The binder covers a surface of [ribosomal protein bS18]-alanine N-acetyltransferase from Eubacteriales that is built largely from strands and loops, where exposed aromatic and aliphatic side chains lie among charged ones. The design is a 65-residue minibinder of two helices joined by a loop.

Target sequence: MIYRRMTTDDIDGVYEVELSAFEDPWSYSALRGELKNKLSRYIVAEDDDGRIVGYVGAWYILDEAHITNVAVHKEFRGKKIGNGLIEALIAMCDKDKIASITLEVRAGNFVAQGLYKKYGFLAGGVRKEYYSNNREDAIIMWKQLREVF

Starting binder: MKEEIIAALKKMIEELDELYFAFLRRFRSSGKPLTDEDIKEIIEVHKEFKEAKKALIELIKELEQ

Folding the sequences together gives this model.
């Protein structure tokens, strides 16, 4: 399994993952537009046969990275591909001198929350995990890579 | 009381994050590529939220000493 920066040659494979992973997928043109977005950074998971089986995307806004999408092809779930995608994203962010990474996750998606917590993401707030309640459908999580100045 | 003030400041930081994500969500849900003007606005708003959060965090640190 190879985790690498997405290129334009990967768009059809990423679209296949999108169709597999979501009931309301982006259109092909919307996905193509996102790749032209100057803020966006995408990583793909490529298996030994060259198939794209997952992807993660983020927007770089100055020294912050905002994860926008994480998807693993339905037939490839349970193989820790999500773990590899998040690890690769963190490494890319660190190399690019990103200070913090953030995301929104559904309050009921405990599997995704558990994955993010494993990699050092915490629910928002200065002090603590007690504040998760005014987001009836989403939780904001943050990972600090370095001190913000 | 200091503790009540600190709790209120922490709640304000949480509300700032929620407002910033709501702002960004309008751009992400549009289905259209970001324009250069969109990116300029996003960066300007980001700087404003970051400065406000920094000020609140610094005030909390001062009160906790």
């Amino acid at each position: 399994m190879i985790y690498r920066r997405m290129t334009t040659d990967d768009i059809d494979g990423v679209y296949e993952v999108e169709l597999s992973a979501f009931e309301d997928p982006w259109s092909y043109s919307a996905l193509r537009g996102e790749l032209k977005n100057k803020l966006s950074r995408y990583i793909v998971a490529e298996d030994d046969d060259g198939r794209i089986v997952g992807y993660v995307g983020a927007w770089y806004i100055l020294d912050e990275a905002h994860i926008t999408n994480v998807a693993v092809h339905k037939e490839f779930r349970g193989k820790k591909i999500g773990n590899g995608l998040i690890e690769a994203l963190i490494a890319m962010c660190d190399k690019d001198k990103i200070a913090s990474i953030t995301l929104e996750v559904r309050a009921g998606n405990f599997v995704a929350q558990g994955l993010y917590k494993k990699y050092g993401f915490l629910a928002g707030g200065v002090r603590k995990e007690y504040y998760s309640n005014n987001r009836e459908d989403a939780i904001i999580m943050w990972k600090q890579l370095r001190e913000v100045f | 009381m200091k503790e009540e003030i600190i709790a209120a400041l922490k709640k304000m930081i949480e509300e700032l994050d929620e407002l910033y994500f709501a702002f960004l969500r309008r751009f992400r849900s549009s289905g259209k590529p970001l324009t250069d003007e969109d990116i300029k606005e996003i960066i300007e708003v980001h700087k404003e939220f970051k400065e406000a959060k920094k000020a609140l965090i610094e005030l909390i640190k001062e009160l906790e000493q």

Every structure and outcome here is a model's prediction, untested by experiment. Each variant is made from, and compared with, the parent sequence, meaning the best design so far. All substitutions are in the binder.

Problem: In helix 1, Glu18 only grazes target Ile140, while His46 in helix 2 rests against target Ile61, Leu62 and Glu64. What do E18V and H46F do?

Solution: The variant ranks better and becomes the parent sequence. Val18 packs against target Gly125, Arg127 and Ile140, Phe46 keeps the histidine's partners, and binder Tyr20 reaches target Ile61. Added nonpolar contact probably helps, though neither substitution can be credited alone.

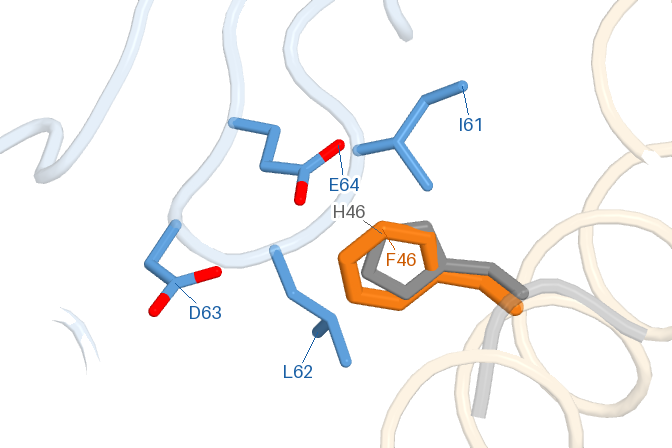
H46F beside target Ile61, Leu62, Asp63 and Glu64, with the old side chain gray, the new one orange and target residues blue. Only one of the repeated predictions is pictured each time, with dashes for its possible hydrogen bonds; the discussion ignores those that don't recur across predictions.

Problem: On helix 1, Phe21 lies against target His66, Thr102, Leu103, Glu104 and Ile140, and Arg28 touches target Trp59 and forms a salt bridge with Glu104. How do F21A and R28V fare?

Solution: The ranking hardly moves, and the parent sequence stays. Ala21 makes only marginal contact, Val28 meets target Trp59 and Thr68, and binder Arg25 gains a hydrogen bond to target Tyr130 while leaving the like-charged Arg127. These gains may offset the losses.

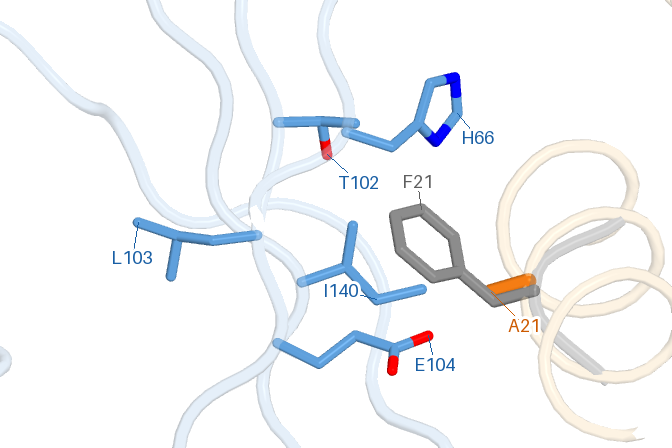
F21A with target His66, Thr102, Leu103, Glu104 and Ile140.

Problem: One turn from Phe21, Leu24 contacts target Ile61 and His66, while Lys54 in helix 2 touches target Phe149. What follows from F21Y, L24M and K54L?

Solution: The combination is computed to be unfavorable and is dropped. Tyr21 hydrogen-bonds to target Thr102 and the Leu103 backbone, Met24 trades target His66 for Trp59, and Leu54 has no lasting partner. The contacts lost at positions 24 and 54 may outweigh the new bonds.

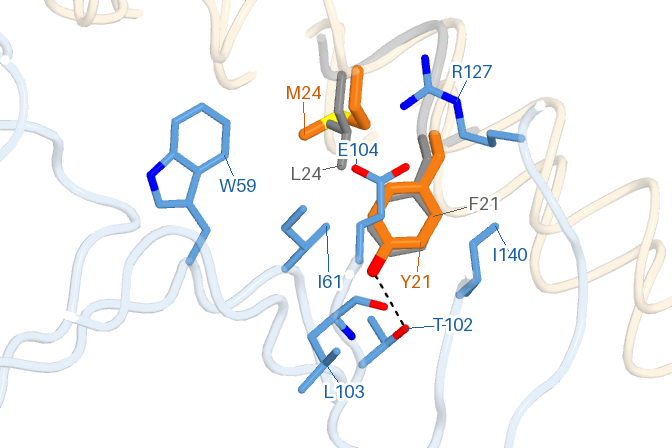
F21Y and L24M among target Trp59, Ile61, Thr102 and Leu103.

Problem: Along helix 1, Glu14 lies on target Gly124 and Gly125, Val18 on target Gly125, Arg127 and Ile140, and Phe27 on target Trp59. What about E14H, V18H and F27L?

Solution: This variant ranks far worse and is discarded. His14 contacts target Val126 and Tyr130, His18 hydrogen-bonds to target Tyr131, and Leu27 loses hold of the target. Binder Asp17 also leaves target Trp142, suggesting that the helix shifts at the expense of existing contacts.

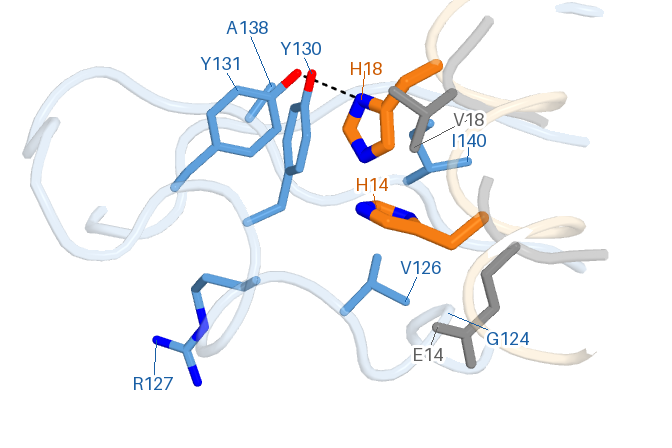
V18H and E14H near target Val126, Tyr130, Tyr131 and Ile140.

Problem: Binder Arg28 engages target Trp59 and Glu104, and Gly31 in the binder's loop just brushes target Ala30. What is the effect of R28Y with G31M?

Solution: The pair is computed to be neutral and is not kept. Tyr28 rests on target Trp59 and Thr68, and Met31 on target Trp26 and Ala30. The extra packing plausibly compensates for the missing salt bridge.

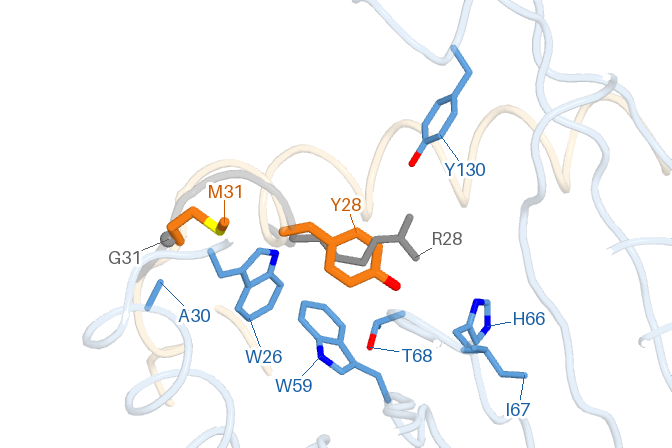
R28Y and G31M with target Trp26, Ala30, Trp59 and Thr68.

Problem: Binder Glu14 covers target Gly124 and Gly125, Glu44 in helix 2 has no regular partner, and Lys54 meets target Phe149. Where do E14D, E44D and K54R leave the design?

Solution: It ranks about level with the parent sequence, which is retained. Each substitution preserves both charge and contacts, which probably explains the indifference.

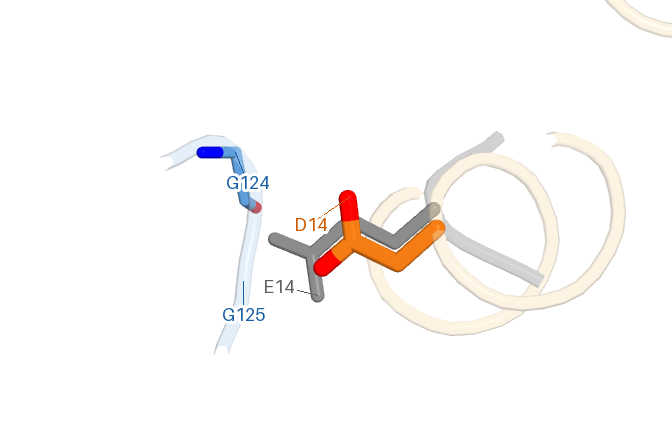
E14D beside target Gly124 and Gly125.

Problem: Near Glu14 and its glycine contacts, Asp17 in helix 1 touches and hydrogen-bonds to target Trp142, whereas Lys61 in helix 2 makes no sustained contact. What happens with E14L, D17L and K61M?

Solution: They are predicted to destabilize the complex greatly and are set aside. Leu14 keeps only target Gly124, Leu17 turns to target Ile140, and Met61 finds target Phe149. Leucine's side chain cannot accept a hydrogen bond from tryptophan, one likely part of the cost.

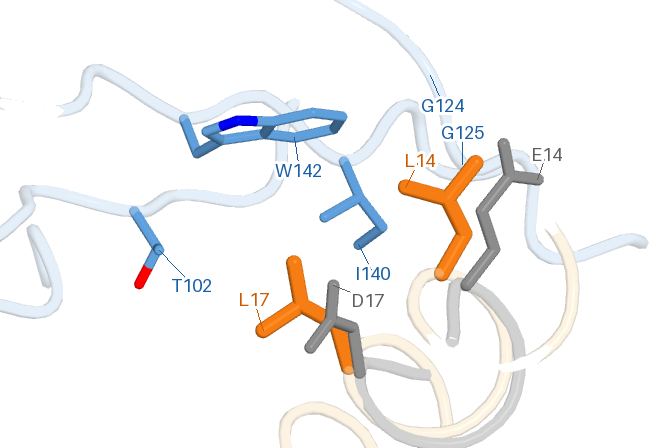
D17L and E14L with target Gly124, Gly125, Ile140 and Trp142.

Problem: With binder Glu14 over the target's two glycines and Leu24 against target Ile61 and His66, how do E14H and L24F compare?

Solution: They rank far worse, so the parent sequence stands. His14 bonds to the backbone of target Gly124 and Phe24 adds target Trp59, but binder Asp17 loses its hydrogen bond, and binder Tyr20 and Phe21 each lose some packing. The bulkier rings may unseat their neighbors.

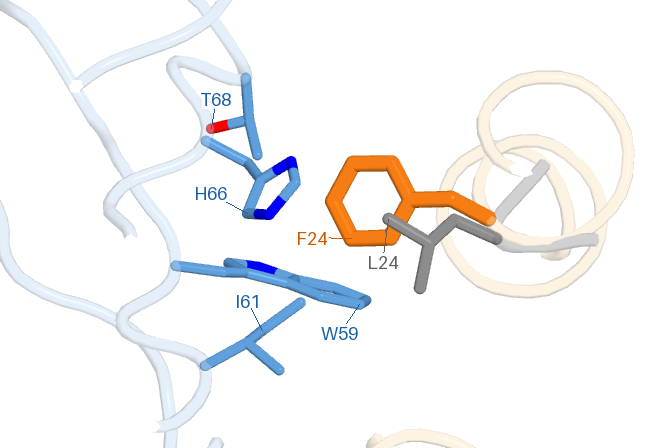
L24F among target Trp59, Ile61, His66 and Thr68.

Problem: Binder Phe21 occupies the patch around target Thr102 and Ile140, and the adjacent Ala22 scarcely reaches target Arg127. What do F21Y and A22Q bring?

Solution: Predicted stability is about unchanged, and neither is carried forward. Tyr21 again bonds to target Thr102 and Leu103, while Gln22 stays peripheral. The bonds may only repay the cost of taking a hydroxyl out of water. This also hints that L24M or K54L lies behind the earlier setback involving F21Y.

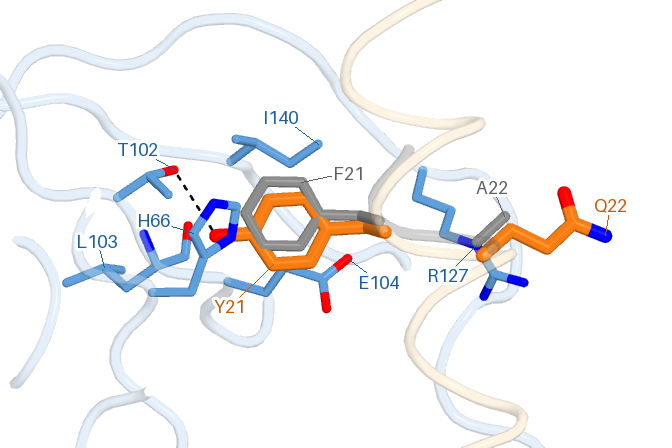
F21Y and A22Q near target Thr102, Leu103, Arg127 and Ile140.

Problem: Leu34 in the binder's loop nestles among target Asn37, Leu39 and Trp59. Lys50 in helix 2 forms a salt bridge with target Asp63 and touches Phe149. How do L34S and K50G turn out?

Solution: The variant is computed to be strongly unfavorable and is dropped. Ser34 offers only a hydrogen bond to target Asn37, and Gly50 makes no stable contact. Lost hydrophobic packing, a lost charge pair and glycine's poor helix propensity could all contribute.

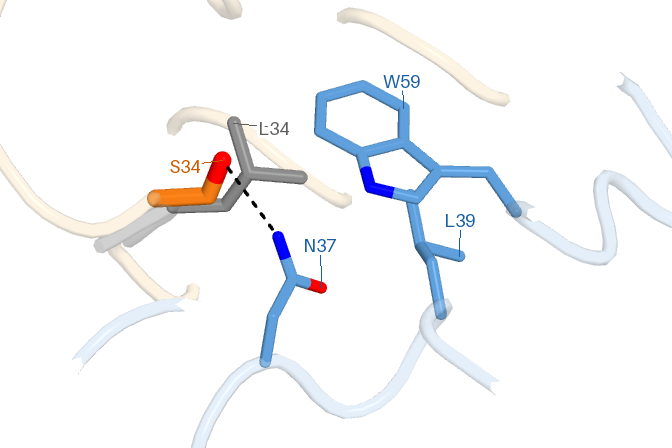
L34S with target Asn37, Leu39 and Trp59.

Problem: Binder Asp17 holds its hydrogen bond to target Trp142, and Ala22 lies at the fringe of target Arg127. What do D17S and A22K do?

Solution: The pair is predicted to destabilize the complex, and the parent sequence stays. Ser17 only grazes target Ile140 and Trp142, Lys22 lies against target Arg127, and binder Phe21 leaves target His66. Serine may be too short to keep the bond, and lysine beside arginine may add repulsion.

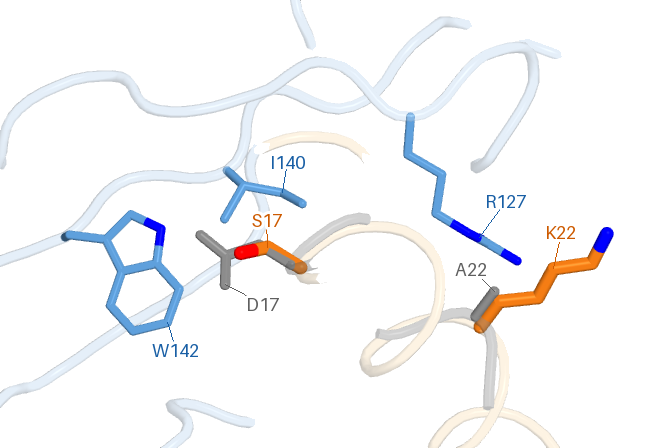
D17S and A22K with target Arg127, Ile140 and Trp142.

Problem: In the binder's loop, Gly31 skims target Ala30 and Leu34 contacts target Asn37, Leu39 and Trp59. Lys53 in helix 2 lightly touches target Glu64 and Trp142. What comes of G31Y, L34P and K53L?

Solution: The design ranks far worse and is not kept. It cannot be placed reliably on the target, so contacts offer no explanation. Removing a glycine and adding a proline might restrict the loop's shape.

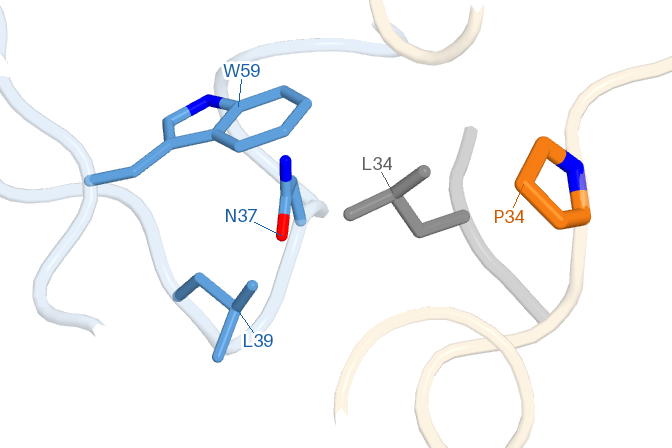
L34P near target Asn37, Leu39 and Trp59, with the variant laid onto the earlier design's pose.

Problem: Binder Leu24 meets target Ile61 and His66, Arg28 engages target Trp59 and Glu104, and Pro33 in the loop rests on target Gly33. How do L24M, R28N and P33N fare?

Solution: Together they are computed to be highly unfavorable and are discarded. The binder's placement is too uncertain to read new contacts. Disturbing helix 1 and the loop at once may remove too much support.

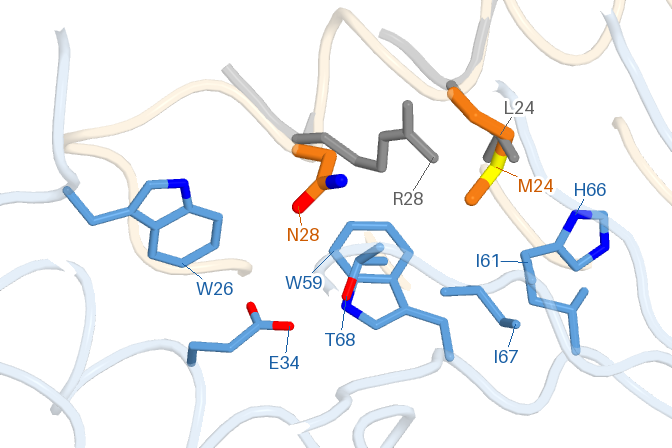
R28N and L24M with target Trp59, Ile61, His66 and Thr68.

Problem: Arg25 in helix 1 touches target Tyr130, bonds to its backbone and lies close to target Arg127. Binder Lys54 contacts target Phe149. What follows from R25S and K54R?

Solution: The variant is predicted to stabilize the complex and becomes the parent sequence. Ser25 only brushes target Arg127 and Tyr130, and Arg54 stays on target Phe149. Since K54R also appears in a neutral variant, relief of the repulsion between arginines is the likelier cause, though it is not isolated.

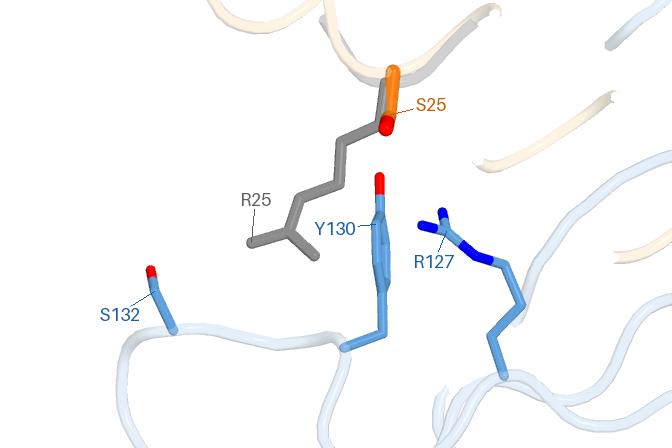
R25S beside target Arg127, Tyr130 and Ser132.

Problem: In helix 2, Arg54 and Ile57 both lie against target Phe149. What is the effect of R54T and I57L?

Solution: The ranking is about the same, and neither is kept. Thr54 just reaches target Phe149, and Leu57 skims target Val148. That such loosening is tolerated suggests the target's tail contributes little.

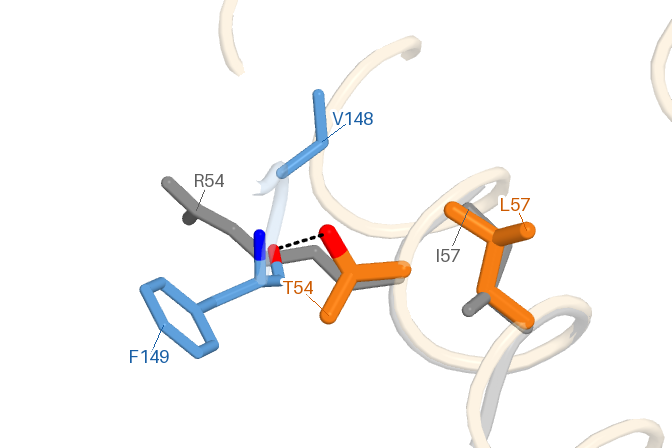
R54T and I57L with target Val148 and Phe149.

Problem: Binder Phe46 covers target Ile61, Leu62 and Glu64, and its neighbor Lys47 touches target Leu62. What about F46L and K47R?

Solution: They are computed to be neutral, so the parent sequence is retained. Leu46 and Arg47 keep the same partners, implying that position 46 does not need an aromatic ring.

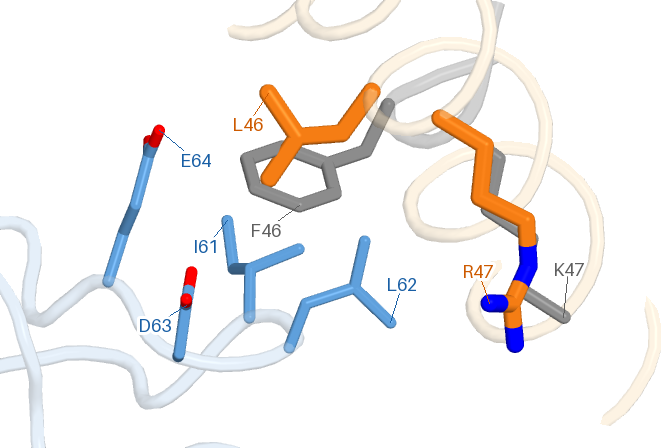
F46L and K47R beside target Ile61, Leu62, Asp63 and Glu64.

Problem: Binder Glu14 lies on target Gly124 and Gly125, Phe21 now on target His66, Thr102, Glu104, Arg127 and Ile140, and Phe46 on target Ile61, Leu62 and Glu64. How do E14D, F21A and F46A turn out?

Solution: The combination is computed to be favorable and becomes the parent sequence. Asp14 keeps both glycines, Ala21 retains only target Arg127, and Ala46 only target Leu62. Meanwhile binder Tyr20 gains hydrogen bonds to target Glu64 and His66, Val18 reaches target Val126, and Lys50 loses a salt bridge to target Glu64. Removing two rings may let the helices settle into a better fit, but no single substitution can take the credit.

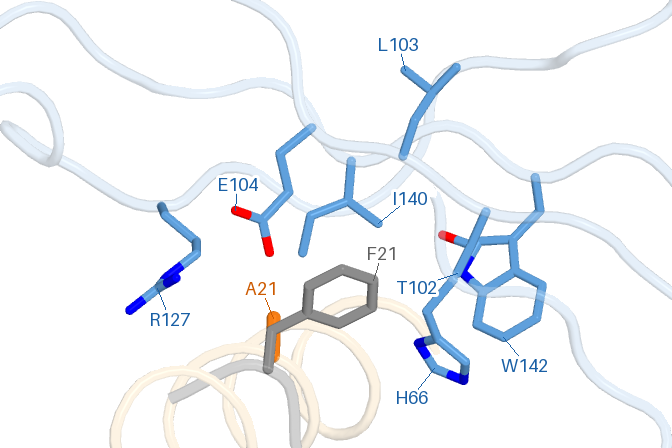
F21A with target His66, Thr102, Glu104, Arg127 and Ile140.

This design is the best overall and ranks far better than the start, from which it differs by E14D, E18V, F21A, R25S, H46A and K54R.

Final binder: MKEEIIAALKKMIDELDVLYAAFLSRFRSSGKPLTDEDIKEIIEVAKEFKEAKRALIELIKELEQ

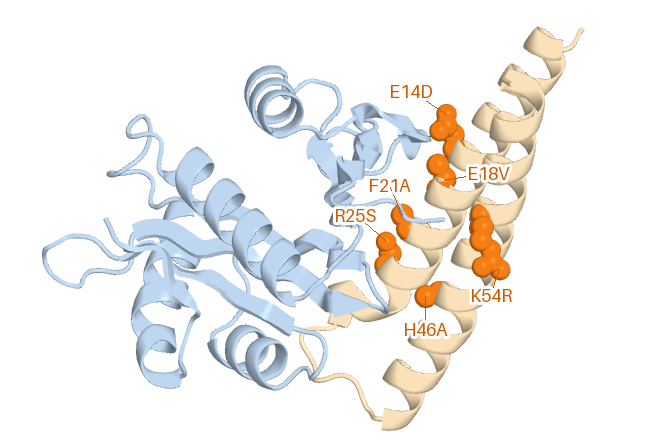
The whole final complex, target pale blue and binder pale orange, with side chains that differ from the start as orange spheres.

On helix 1, the predictions favor an acidic residue at 14, aspartate at 17 to bond with target Trp142, valine at 18 against target Ile140, and tyrosine at 20 to bond with target Glu64 and His66. Small side chains suit 21 and 25, as well as 46 on helix 2, at least in combination. Nonpolar binder Leu24, Phe27, Leu34, Ile39, Ile42 and Ile43 cover target Leu39, Trp59, Ile61 and Leu62. Around them, binder Asp36, Lys50 and Arg28 pair with target Lys38, Asp63 and Glu104, respectively, although the last pair appears replaceable by packing.

The predictions disfavor variants that lose the Asp17 hydrogen bond, put positive charge beside target Arg127, place histidine or leucine at 14, or replace binder Leu24, Pro33 or Leu34. Each of these warnings comes from substitutions made together, so it applies more surely to the combinations than to any one residue.